# Design review: a minibinder for a bacterial Fis family transcriptional regulator

The target was a Fis family transcriptional regulator from bacteria.

Target sequence: MSKTNAKKEKANPHRGSTLDDFLDEEGIREEATAKAAKKALAWQFAQAMREQKVTKAALARRMKTSRAQLDRLLDPENESVTLKTLARAAEILGMRVQIELLDS

Starting binder: MKYFLDVEFSPELIGPKSFTTNASFSISDENGKERLGGFTLRITIEPKNLPEPISEKKAKEIFEAQKKIFQELAEKALEKFKALN

Every structure and binding outcome described here was computed, and none was measured in an experiment.

## The binder's loop, strands and helix

The first mutant combined G37P, in a binder loop, with L73E, in the binder's helix. The starting design could not be placed reliably on the target, so neither old residue had assignable contacts. Relative to the start, predicted binding improved greatly, and this mutant became the running best.

The P37 backbone hydrogen-bonded to target R29, while E73 lay against target K35, A36 and K39 and formed a salt bridge with that K39. Proline may have stiffened the loop, and glutamate plausibly suited the nearby lysines better than leucine did, but neither swap was tested alone.

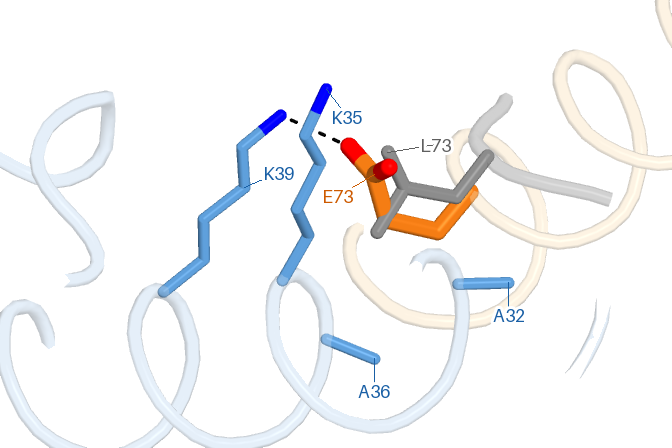
L73E near target K35, A36 and K39, with the old binder laid onto the new pose, the old side chain gray, the new one orange and target residues blue. Each close-up shows one of several predicted models, with close polar atoms joined by dashes; some don't hold up in repeat predictions, and the text doesn't count them.

The next mutant paired G38W with R42N. The G38 backbone had hydrogen-bonded to target S104, and R42 had rested on target E100 and L102, joining E100 through both a backbone hydrogen bond and a salt bridge. The outcome was a large loss of predicted binding. Both backbone bonds survived, but the arginine's packing and salt bridge disappeared, as did the bond from P37 to target R29. Short, neutral asparagine was a likely cause, although the bulky tryptophan could also have disturbed the loop.

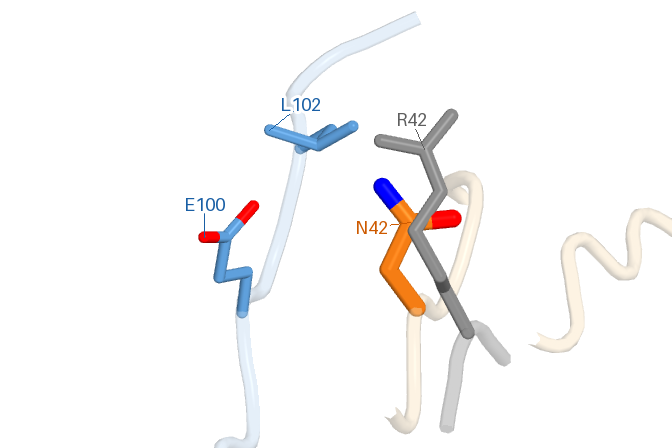
R42N beside target E100 and L102.

K76E reversed a positive charge that had sat close to target K39. When introduced into this binder, it had essentially no effect on modelled binding and was not kept. E76 only grazed target K35, while binder T40 gained hydrogen bonds to target S104. The repulsion between the two lysines apparently cost little.

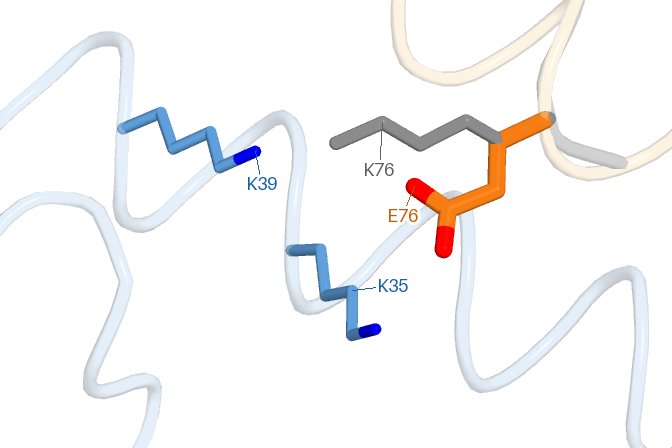
K76E with target K35 and K39.

F19H and F25L together replaced two phenylalanines in the binder's second strand, which had leaned on target Q44 and A32 respectively. Against the running best, predicted binding deteriorated sharply. H19 scarcely reached target Q44, and L25 made no consistent contact. The smaller side chains probably left gaps, though this mutant could not show which mattered more.

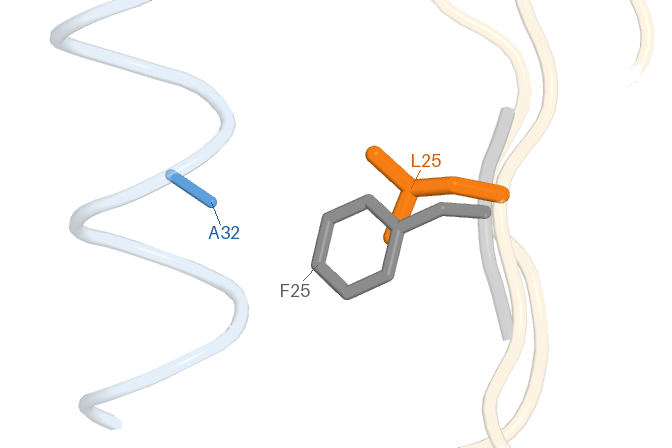
F25L opposite target A32.

F81K changed a residue near the end of the helix that had packed against target E25 and I28. The result was a large computed loss of binding, with no dependable pose. Lysine might in principle have paired with target E25, but a hydrophobic ring covering target I28 seems to have been worth more.

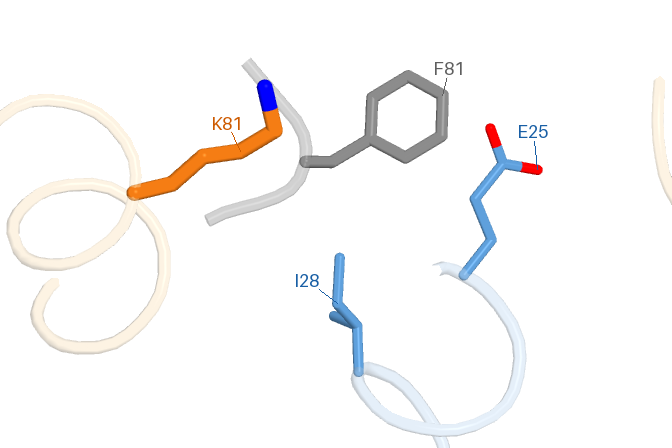
F81K near target E25 and I28, with the mutant laid onto the earlier design's pose.

## Around target R29 and along its helix

F39K replaced a loop phenylalanine that had rested against target R29. In this binder, the swap improved predicted binding and was carried forward. Binder K39 still packed against target R29, despite their like charges, and added a salt bridge to target D103. That bridge was one visible change, but the benefit could instead have come from removing the large phenyl ring from a charged patch.

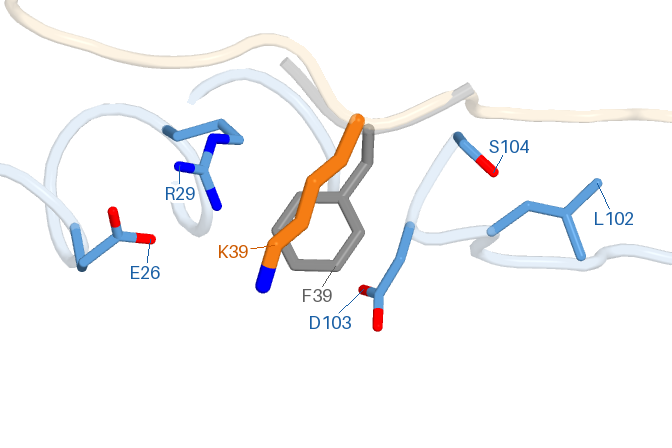
F39K among target E26, R29, L102, D103 and S104.

L41R and E73S came together. L41, in the third strand, had nestled against target T33, A36, A37 and L101, while E73 had held its salt bridge to target K39 and its packing on target K35 and A36. Relative to the running best, modelled binding fell steeply, and no reliable pose remained. Burying arginine in a mostly nonpolar patch would be costly, as would shortening the glutamate, so either swap could have been responsible.

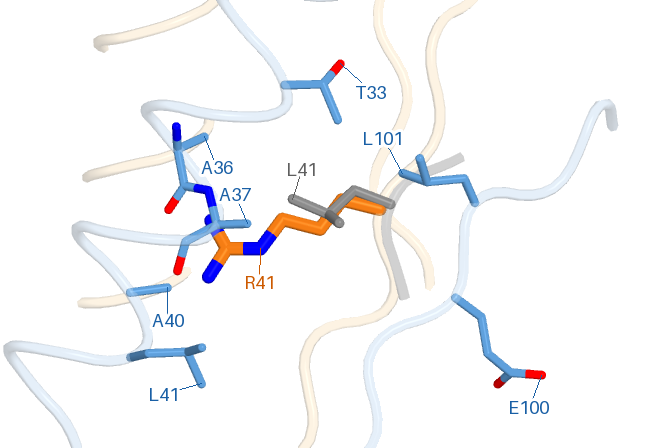
L41R near target T33, A36, A37 and L101, with the mutant laid onto the earlier design's pose.

Q66L altered a helix glutamine that had lain against target A40 and Q44. Its outcome was a large predicted loss of binding, and the binder's placement became uncertain. Leucine is similar in size, so the amide's polarity or shape may have mattered, but the packing contacts did not explain a loss this large.

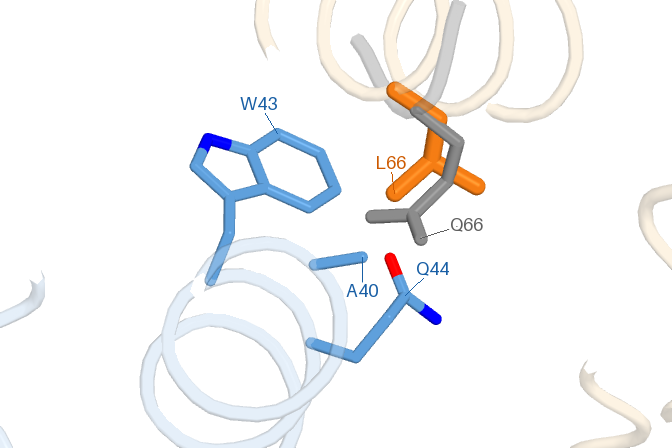
Q66L beside target A40, W43 and Q44.

F25I changed only the ring that covered target R29 and A32. Once introduced, it severely impaired computed binding. I25 merely brushed those residues, and packing shifted elsewhere. Binder L41 lost target A36 and A37, which binder I69 and I43 respectively picked up, and binder I45 lost target V97. Together with the mutant containing F25L, this suggested that position 25 needed phenylalanine's reach and flat face as well as its hydrophobicity.

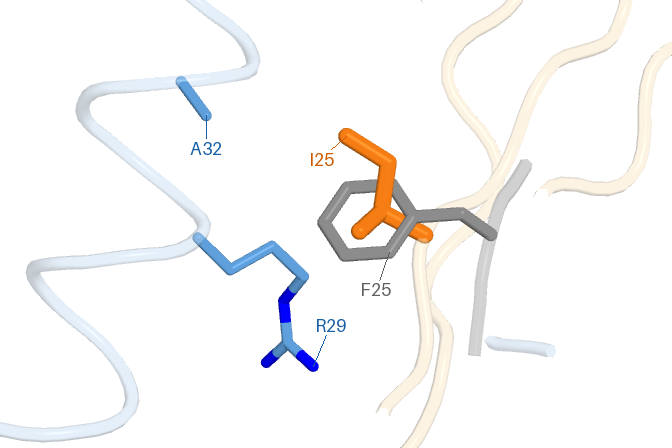
F25I facing target R29 and A32.

K39I removed the binder lysine that touched target R29 and bridged to target D103. Compared with the running best, predicted binding was about unchanged, and lysine stayed. I39 kept the packing on target R29 without the salt bridge, implying that the bridge was dispensable.

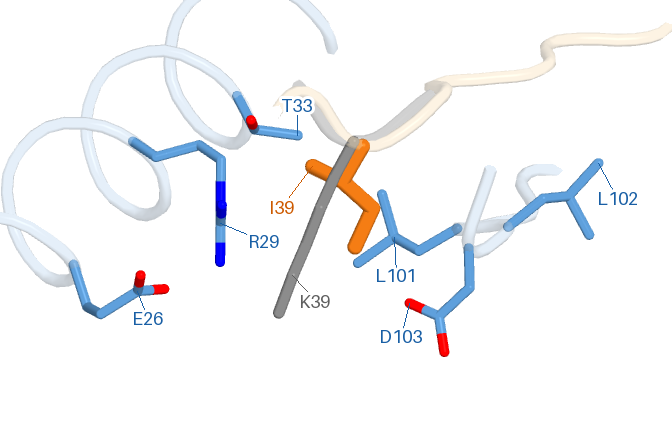
K39I with target R29, T33 and D103.

A77Y enlarged a helix residue that had made only glancing contact with target I28 and A32. The outcome was a large loss of modelled binding, without a trustworthy pose. Alanine's light contact evidently did not signal free space, and tyrosine probably crowded the point where the two helices approached each other.

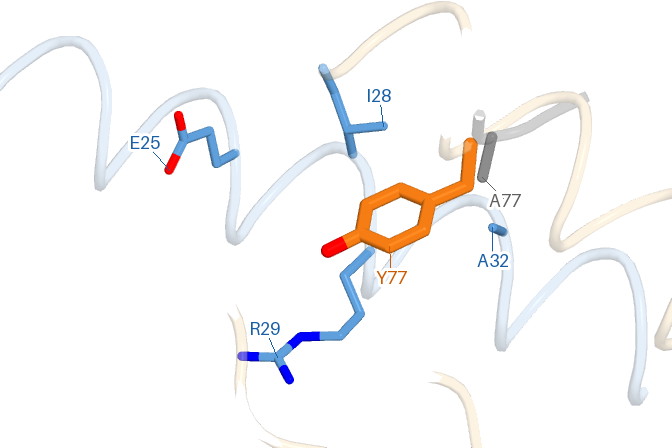
A77Y opposite target E25, I28, R29 and A32.

K39D was combined with N85Y. Binder K39 had contacted target R29 and D103, and the terminal N85 had hydrogen-bonded to target E25. In this binder, the pair had no appreciable effect on predicted binding, and neither swap was retained.

D39 formed a salt bridge with target R29 and a hydrogen bond to the backbone of target S104, but sat near the like charge of target D103. Y85 preserved the bond to target E25. Between oppositely charged neighbours, either charge at binder position 39 probably met both attraction and repulsion.

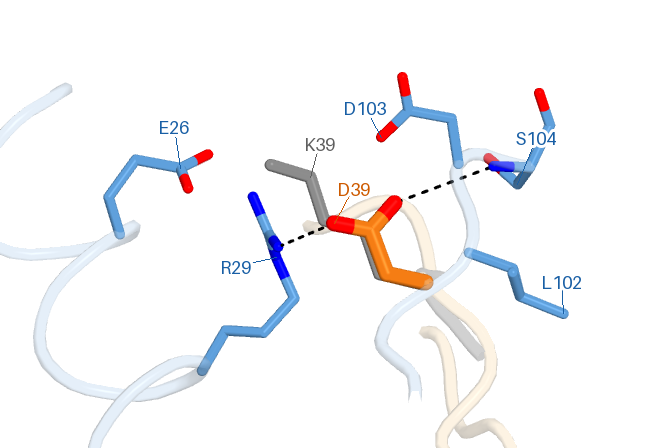
K39D near target R29, D103 and S104.

## The paired strand, helix surface and loops

P47T changed a proline at the end of the third strand that had only skimmed target G94 and M95. Relative to the running best, predicted binding improved, and the swap was adopted. T47 packed against target M95. Nearby, binder N49 gained a hydrogen bond to the backbone of target I92 and contact with target L93 and G94, although binder L41 lost target A36. Threonine suits an extended strand better than proline does, and may have let the following loop settle onto the target.

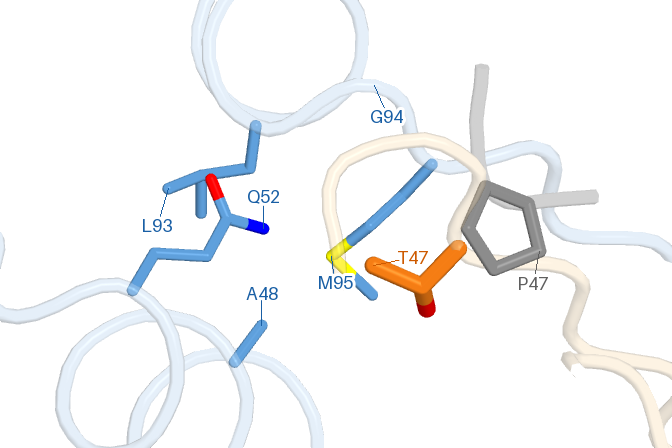
P47T beside target L93, G94 and M95.

Q71H replaced a helix residue with no persistent target contact. It produced no real change in computed binding and was set aside. Histidine made no lasting contact either, consistent with a position outside the interface.

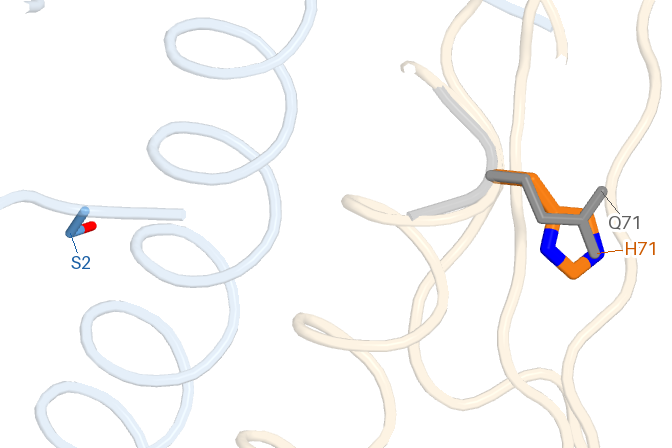
Q71H shown with target S2.

E73T and K80T replaced two charged helix residues. E73 had packed along target K35, A36 and K39, bridging to the last, while K80 had touched target I28 and bridged to target E31, near the like charge of target K35. Introduced together, the swaps greatly impaired predicted binding and left no credible pose. Threonine cannot form either salt bridge and is a poor helix former. Both mutants that removed E73 fared badly, but neither isolated its contribution.

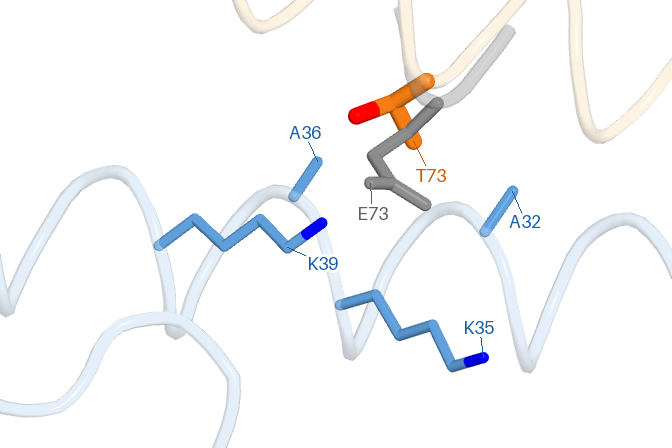
E73T near target K35, A36 and K39, with the mutant laid onto the earlier design's pose.

K2Y changed a residue near the binder's N terminus that had no regular target partner. Against the running best, modelled binding stayed about the same, and the swap was not taken up. Y2 reached target K8, but this peripheral contact apparently added little.

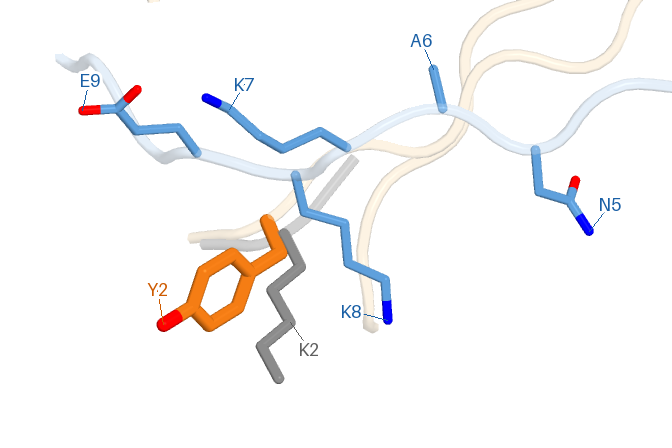
K2Y alongside target N5, A6, K7, K8 and E9.

K39H replaced the binder lysine that lay against target R29 and D103 and formed a salt bridge with the latter. The outcome was no real change in predicted binding, so lysine remained. H39 packed against and hydrogen-bonded to both residues, and the backbone of binder G38 gained a bond to target S104. With lysine, isoleucine, histidine and aspartate (alongside N85Y) performing alike, the earlier gain at this position most plausibly came from losing phenylalanine.

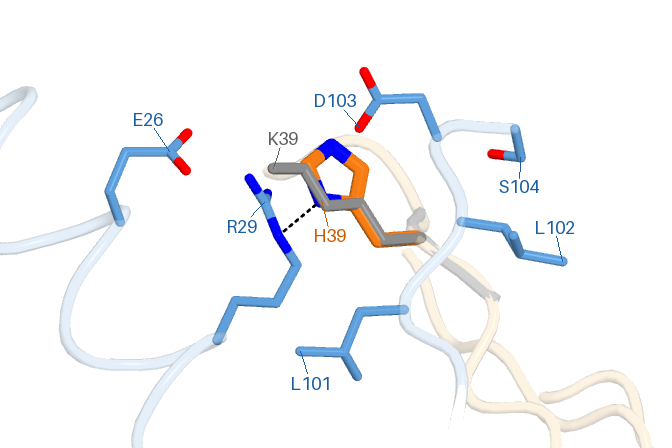
K39H among target R29, D103 and S104.

## What this target wants from a binder

The best design overall carried G37P, F39K, P47T and L73E. It was predicted to bind far better than the start, with a confidently modelled interface.

Final binder: MKYFLDVEFSPELIGPKSFTTNASFSISDENGKERLPGKTLRITIETKNLPEPISEKKAKEIFEAQKKIFQEEAEKALEKFKALN

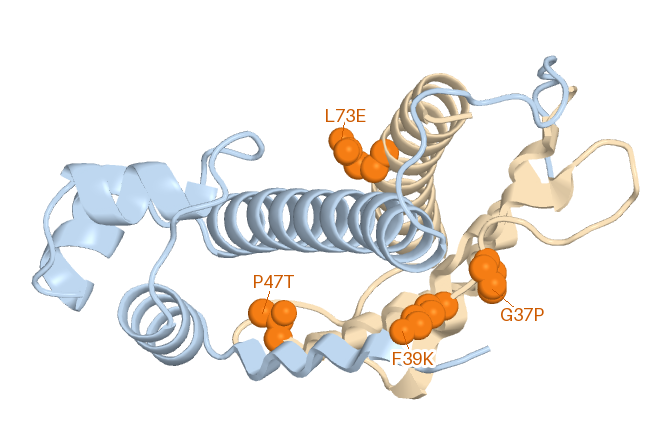
The whole final complex, with the target pale blue, the binder pale orange and side chains that differ from the start as orange spheres.

The predictions favored a binder that gripped two surfaces. Along the target's strand, binder T40, R42, T44, E46 and K48 paired backbone to backbone with target L102, E100, Q98, R96 and G94. The preferred side chains there were threonine at 47 and, judging from double swaps, a long positive residue at 42 and a nonpolar one at 41.

Against the target's helical face, the models favored phenylalanine at binder positions 25 and 81, glutamine at 66 and a small residue at 77. Double swaps also supported proline at 37, phenylalanine at 19, glutamate at 73 opposite target K39, and lysine at 80 opposite target E31. Binder I62, A65 and I69 covered target W43 but were never varied.

The predictions argued against shrinking the aromatic contacts, putting charges into nonpolar packing, enlarging position 77, or leaving phenylalanine at 39 or proline at 47. Binder positions 2, 71, 76 and 85 tolerated the swaps tried, as did 39 once its phenylalanine was gone, but new contacts there brought no predicted gain in binding.